# Designing a minibinder for Natranaerobius TsaE

The target was the tRNA threonylcarbamoyladenosine biosynthesis protein TsaE from Natranaerobius.

Target sequence: MIVKTTSTDHTMKIGERLARKLKQGDILLLTGDLGAGKTTFTKGIAKGLAITDHVTSPSFTIMSQYPGEKVYLYHFDLYRIEDSEEFLELGLTDFLYGNGVSVVEWSEKLEEYPDEYLSIDIKLDPEDAESRLINFTPQGSHFKEILEKLSQEVF

Starting binder: MTRRERLAARARRFLERLARIARRRGSSLYVEFRFRRGDGRLYAPLYYRIDPGGTLRRFDPDDPELR

A model of the two together, with the target as the first chain:
Amino acid sequence: MIVKTTSTDHTMKIGERLARKLKQGDILLLTGDLGAGKTTFTKGIAKGLAITDHVTSPSFTIMSQYPGEKVYLYHFDLYRIEDSEEFLELGLTDFLYGNGVSVVEWSEKLEEYPDEYLSIDIKLDPEDAESRLINFTPQGSHFKEILEKLSQEVF
Amino acid sequence: MTRRERLAARARRFLERLARIARRRGSSLYVEFRFRRGDGRLYAPLYYRIDPGGTLRRFDPDDPELR
Repeated sequence: MIVKTTSTDHTMKIGERLARKLKQGDILLLTGDLGAGKTTFTKGIAKGLAITDHVTSPSFTIMSQYPGEKVYLYHFDLYRIEDSEEFLELGLTDFLYGNGVSVVEWSEKLEEYPDEYLSIDIKLDPEDAESRLINFTPQGSHFKEILEKLSQEVF
Repeated sequence: MTRRERLAARARRFLERLARIARRRGSSLYVEFRFRRGDGRLYAPLYYRIDPGGTLRRFDPDDPELR
């Protein structure tokens, strides 16, 4: 499913609407160009999880934990992870049984994936500098159902 | 175990895994934790550095050496 957004607020709103459909243990794999809006989208996710903290780009942190009212947000930046052995050591699959939602930036470095996840790729629109193209690719029936519900909303 | 104890145990295990990665790489790793109190208020953020020697220590994120 591809969604076009026309502003920072629009990108954040899409993240917020998606987040309201997520449950504990959900893993989102976020990719995209530098400056494409990955942090904006993650702020939308945090807002949809009722997290009031400032969500920042984790420029020097590998993981940030944010407490919501019902669920935690775990924000991973794998830029500093060098290979699949380090990824496995990190143990992202343990978050499937956790109390929160995980957002994983730079997830293209993965060689092994959870059984269920949602891939989210954010790119600049070459025709419009203010626009973004968000490509949602579900893995597993849970995220397919979430995307069906999300597609029924007015963007 | 209480919910708080489970969260602490999970955080400890994650930091131990990061320590193994830092030793293997020869470079420091950084994490940020934010927690709610039992009354719903937020604690100040906790920042940890995991050094290549496996030492875990808290740090000030406003330290200019991190820039």

All structures and binding outcomes here were computed, not measured.

## L18->I, I21->S and F33->Y

The first variant changed the binder's helix at L18 and I21 and its first strand at F33. Their contacts were unknown, since the starting design could not be placed reliably on the target. Predicted affinity decreased. The variant's placement was also uncertain, leaving no contacts to explain the loss.

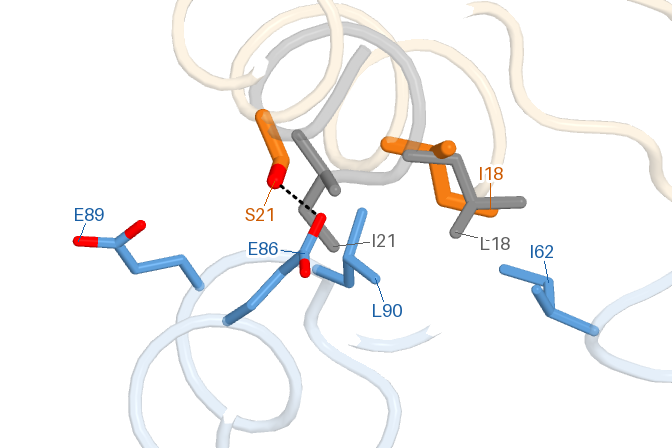
I21->S and L18->I with target I62, E86, E89 and L90; in close-ups, old side chains are gray, new ones orange and target residues blue. In every panel, a dashed line is a polar contact in that particular model; the text goes by what most predictions agree on, which may be fewer bonds.

## Y30->F

This change removed the hydroxyl from binder Y30, a strand residue with no established partner. Predicted binding stayed about level, and the pose remained unresolved.

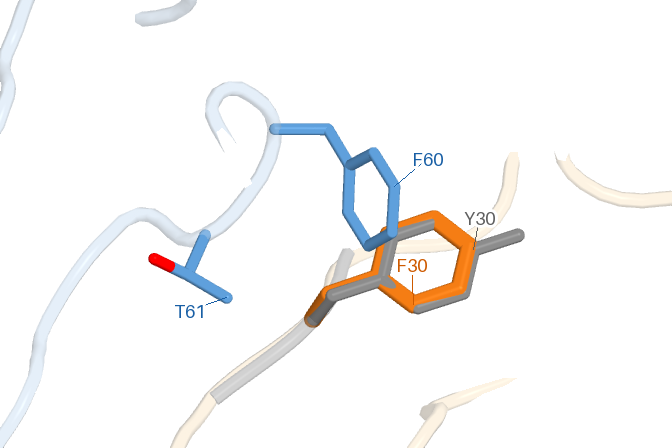
Y30->F with target F60 and T61.

## F14->Y

Binder F14, in the helix and likewise without known contacts, gained a hydroxyl. The change was computed to be unfavorable. A polar group can be costly to bury, but without a dependable pose that was only a guess.

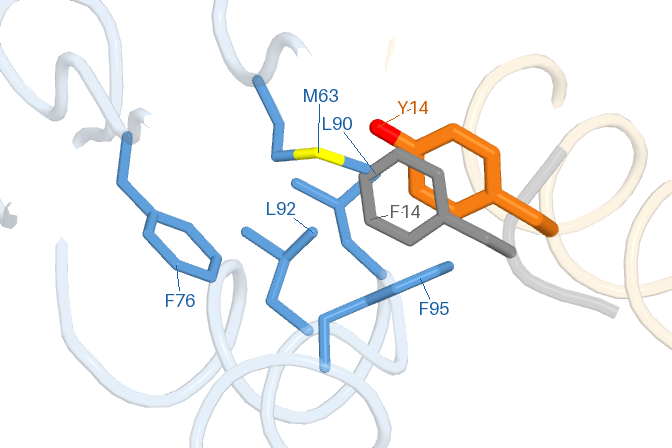
F14->Y with target M63, L90, L92 and F95.

## R36->Y

An aromatic ring replaced the charged side chain of binder R36, a loop residue whose partners were unknown. The variant was expected to be a weaker binder. Its pose was too doubtful to show why.

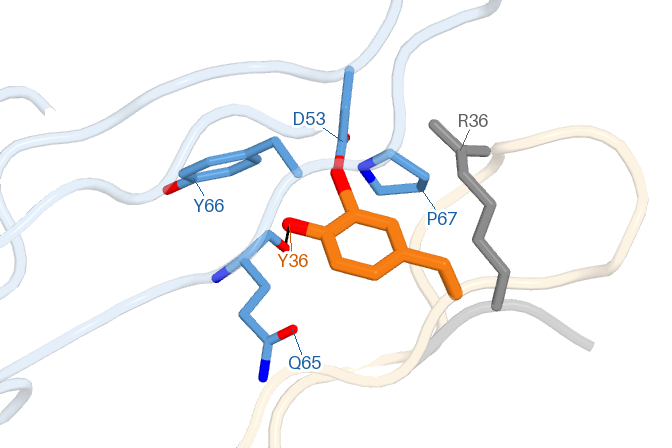
R36->Y, with the old binder laid onto the new pose, beside target D53, Q65, Y66 and P67.

## R17->V

Binder R17, in the helix, had no assignable contacts. Replacing it with valine was predicted to destabilize the complex. Valine suits helices less well than arginine, which may have mattered, though the binding mode was still unsettled.

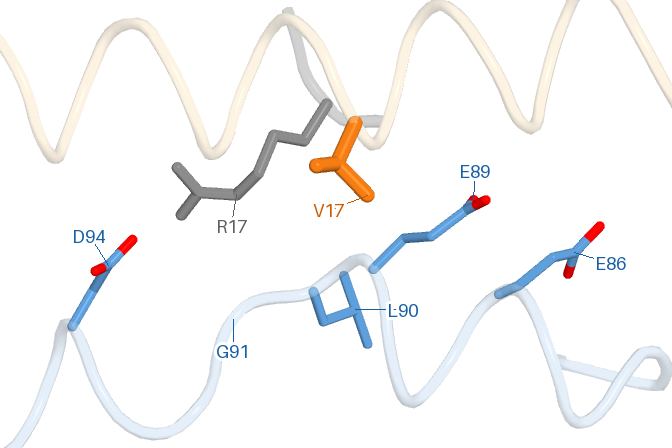
R17->V with target E86, E89, L90 and D94.

## R24->N and R34->N

Asparagine replaced binder R24 in the helix and R34 in the strand, neither with known partners. Predicted affinity hardly moved. No trustworthy pose emerged, and the starting sequence remained the working design.

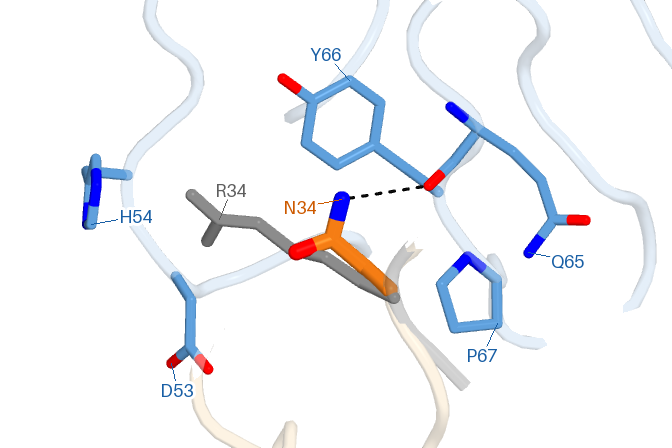
R34->N with target D53, Q65, Y66 and P67.

## E32->I and R34->Q

Binder E32 and R34, charged strand residues with undetermined contacts, became neutral. Predicted affinity increased greatly, and this variant became the working design.

A credible interface appeared. Binder I32 lay against target T61, S64 and Y66 and made backbone hydrogen bonds with target M63 and Q65. Binder Q34 continued the backbone pairing at target Q65, hydrogen-bonded to target D53 and touched target Y66 and P67. Isoleucine favors strands and is easier to bury than glutamate, so it plausibly helped the binder extend the target's sheet, but neither change was tested alone.

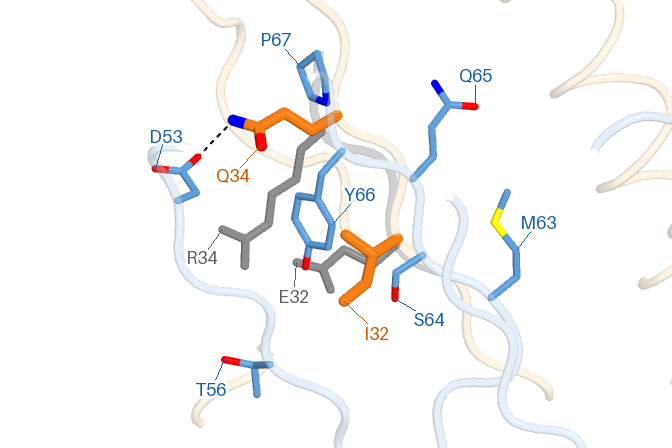
E32->I and R34->Q with target D53, M63, S64, Q65, Y66 and P67.

## L29->F

Binder L29, in the same strand, had no persistent contact with the target. Phenylalanine there was predicted to strengthen binding and was carried forward.

The ring reached target I62. Binder Y30 also gained contact with target T61, and binder F33 with target F95, while binder F59 and L66 left target F60. The larger hydrophobic side chain probably helped seat this end of the strand.

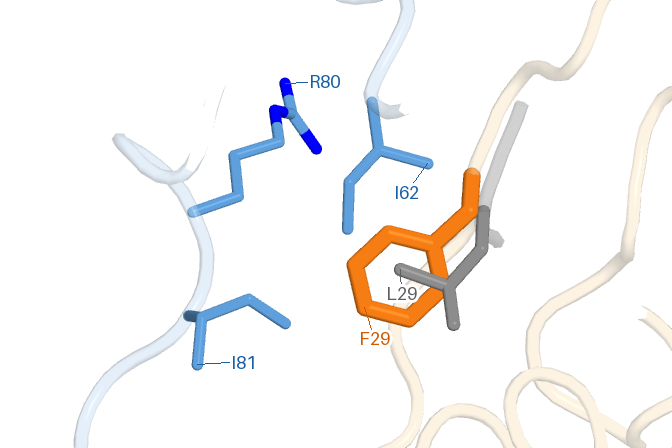
L29->F with target I62, R80 and I81.

## Y30->K

Binder Y30 rested against target T61 and paired through its backbone with target I62. With lysine in its place, predicted affinity was essentially unchanged, so the working design kept tyrosine.

K30 preserved those contacts and added backbone pairing with target F60. Elsewhere, binder R25 formed a salt bridge with target D83, while binder R17 lost target E89. The position seemed to rely mainly on its backbone.

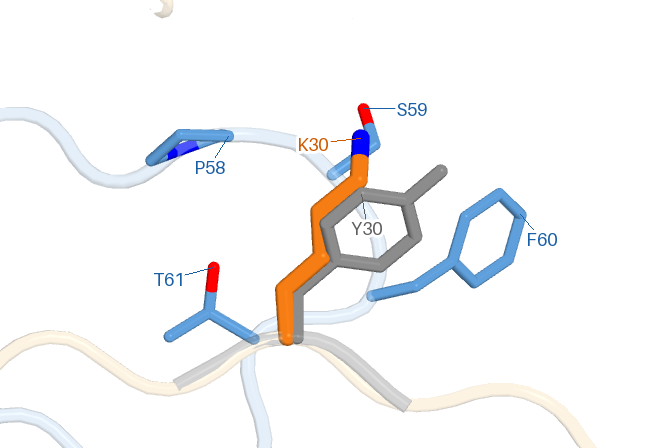
Y30->K with target P58, S59, F60 and T61.

## F33->W and Q34->S

In the strand, binder F33 touched target M63, Q65 and F95, while binder Q34 paired with target Q65 and lay against target Y66 and P67. Enlarging one and shortening the other was predicted to destabilize the complex severely.

Both new residues kept those partners, and S34 hydrogen-bonded to target D53. However, binder R10 lost its packing with target Y74, and binder R36 traded a hydrogen bond with target Y72 for one with target P67. Tryptophan may have crowded the interface, but these shifts hardly explained so large a drop.

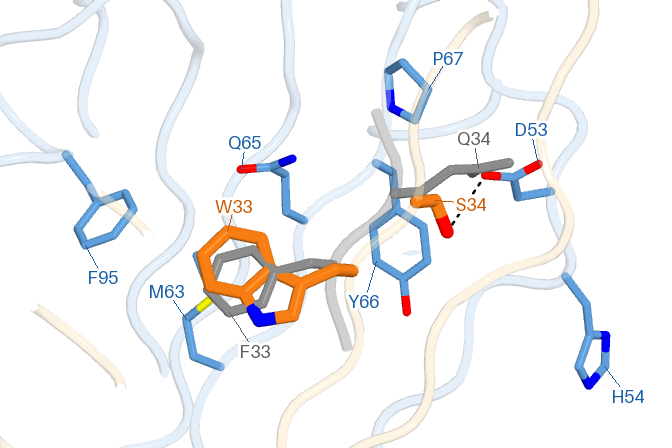
F33->W and Q34->S with target D53, M63, Q65, Y66, P67 and F95.

## R20->K and V31->L

Binder R20 formed a salt bridge from the helix to target E89, and binder V31, in the strand, contacted target M63. These conservative changes were computed to be unfavorable.

K20 only grazed target E89, while L31 still met target M63. Binder L7 and R10 lost target Y72 and Y74, respectively, and found other partners, suggesting that the helix had shifted. The lost salt bridge or leucine's extra bulk could have been responsible.

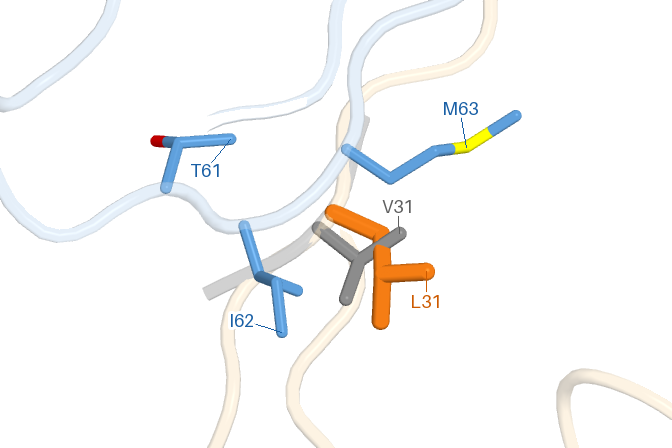
V31->L with target T61, I62 and M63.

## Y30->T

Threonine replaced binder Y30, which touched target T61 and paired with target I62. The variant was expected to bind about as well as the working design and was not kept.

T30 retained both partners, reached target P58 and hydrogen-bonded to the backbone of target S59 and F60. Binder R17 lost target E89 and binder F33 lost target F95, perhaps offsetting those gains.

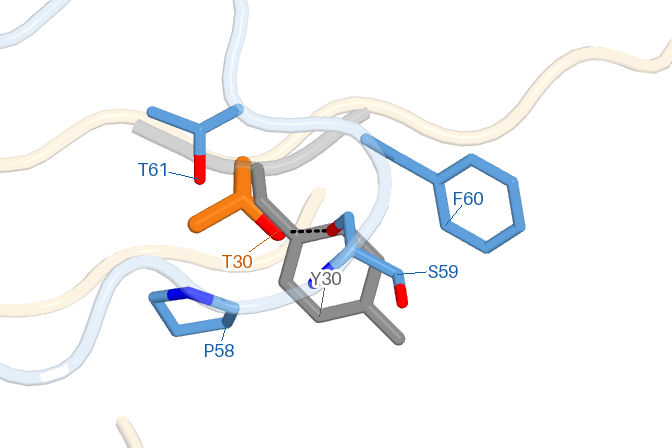
Y30->T with target P58, S59, F60 and T61.

## R10->Q and Y30->K

Binder R10, in the helix, lay against target Y74, D94 and F95, hydrogen-bonding to Y74 and the D94 backbone. Binder Y30 still met target T61 and I62. Changing both had little effect on predicted binding, and neither change was retained.

Q10 kept target D94 and F95 but lost target Y74, while K30 again extended the pairing to target F60. The contact with target Y74 therefore appeared dispensable here.

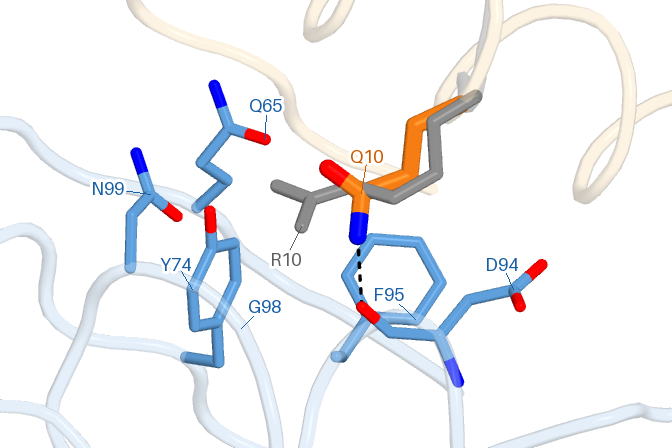
R10->Q with target Y74, D94 and F95.

## R20->N and R36->I

This variant altered binder R20, the helix's salt bridge to target E89, and binder R36, which touched target P67 and hydrogen-bonded with target G68 and Y72 from its loop. Predicted affinity decreased sharply.

The binder could no longer be positioned with confidence. Losing polar links at separate edges of the interface was a plausible cause, though their shares could not be separated.

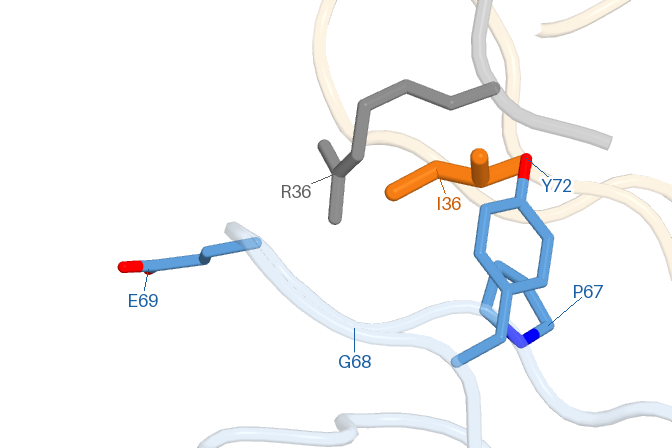
R36->I with target P67, G68, E69 and Y72.

## R3->E

Binder R3, near the start of the helix, only brushed target N99. Reversing its charge was computed to be about neutral, and the change was dropped. E3 hydrogen-bonded to target N99, but such a peripheral bond probably gained little over bonding to water.

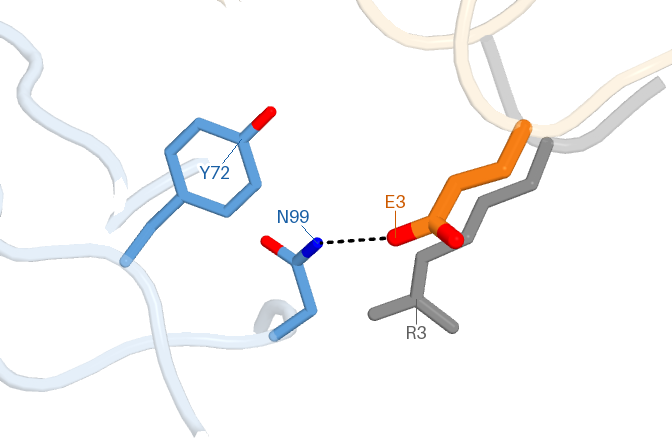
R3->E with target Y72 and N99.

## Y30->K, V31->A and L66->W

In the binder's strand, Y30 met target T61 and I62, and V31 met target M63. Binder L66, in the terminal loop, had no lasting partner. Together, the changes left predicted affinity about where it was, and the working design stood.

K30 again paired with target F60 and I62. A31 made only marginal contact with target T61 and M63, while W66 reached target P58 and binder F14 reached target I62. New packing may have compensated for the smaller alanine.

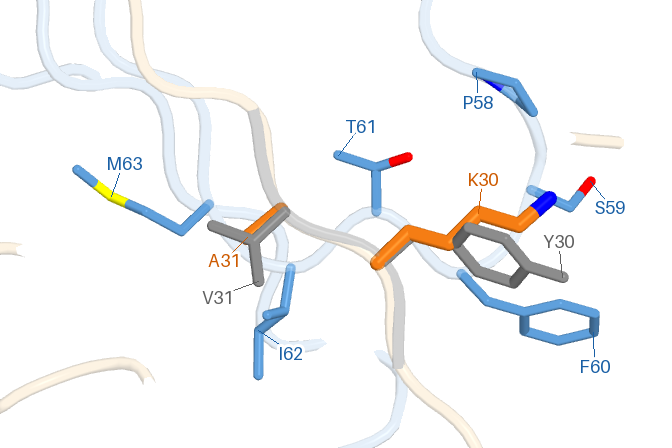
Y30->K and V31->A with target F60, T61, I62 and M63.

## I21->F, S28->H and L42->I

Binder I21, in the helix, contacted target E86 and L90. In the binder's loops, S28 skimmed target R80 and L42 touched target P67. The variant was expected to be a stronger binder and became the working design.

F21 spanned target E86, E89 and L90, H28 settled against target F60, and I42 stayed with target P67. Binder R24 gained a salt bridge with target E86, although binder R17 and R20 lost target E89. Broader coverage by the rings was a likely benefit, but no change could be credited individually.

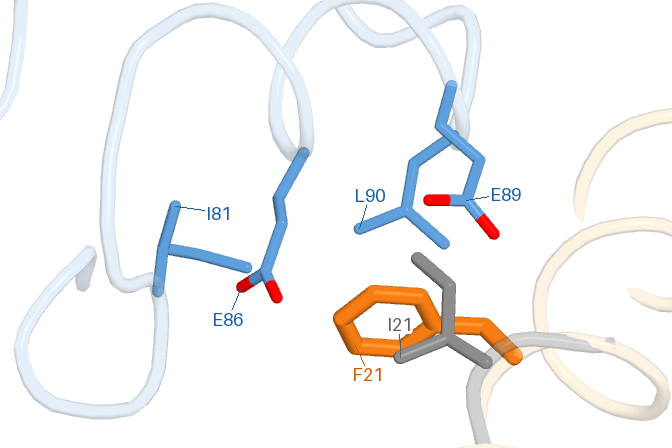
I21->F with target I81, E86, E89 and L90.

## Y30->K

Binder Y30 now lay against target P58, F60 and T61 and paired with the backbone of target F60 and I62. This time, lysine was predicted to stabilize the complex, and it was kept.

K30 preserved the pairing and the contact with target T61. Binder I32 reached target P58 and binder R25 met target E86, while binder F14 lost target M63 and binder F29 lost target I62. The contacts offered no clear explanation. Since earlier variants with K30 were neutral, the benefit probably depended on the preceding changes, perhaps with flexible lysine fitting better near binder H28.

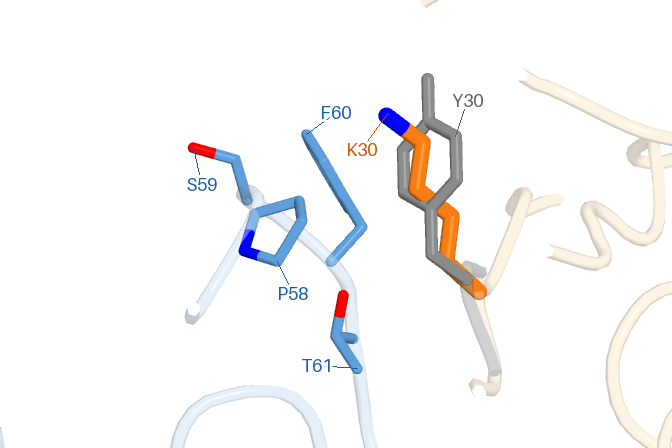
Y30->K with target P58, S59, F60 and T61.

## The final design

The best design overall combined I21->F, S28->H, L29->F, Y30->K, E32->I, R34->Q and L42->I. It had a confidently modelled interface and far higher predicted affinity than the start.

Final binder: MTRRERLAARARRFLERLARFARRRGSHFKVIFQFRRGDGRIYAPLYYRIDPGGTLRRFDPDDPELR

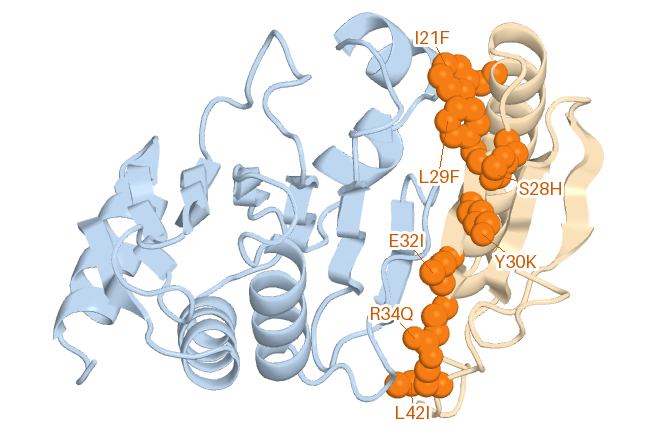
The final complex, with the target pale blue, the binder pale orange and side chains that differ from the start as orange spheres.

## What this target wants from a binder

The predictions favored a binder strand, at positions 30 to 34, paired with the target backbone from F60 to Q65. Hydrophobic I32 with neutral, polar Q34 accompanied the largest gain. Binder V31 and F33 covered target M63, with F33 also reaching target F95. Position 30 tolerated varied side chains, with lysine preferred in the final setting. Phenylalanine helped at position 29, although its direct contact did not persist.

The models also favored a helix with binder F14, L18 and F21 covering the target's hydrophobic patch of L90, L92 and F95. Arginines matched the acidic rim: binder R17 with target D94, R24 with target E86 and E89, and R25 with target E86. In the loops, binder H28 and I42 met target F60 and P67, and binder R36 hydrogen-bonded with target G68 and Y72.

The predictions argued most strongly against F33->W with Q34->S, and R20->N with R36->I, and also against R20->K with V31->L. Less certainly, because those poses were unreliable, they disfavored F14->Y, R17->V, R36->Y and the combination of L18->I, I21->S and F33->Y.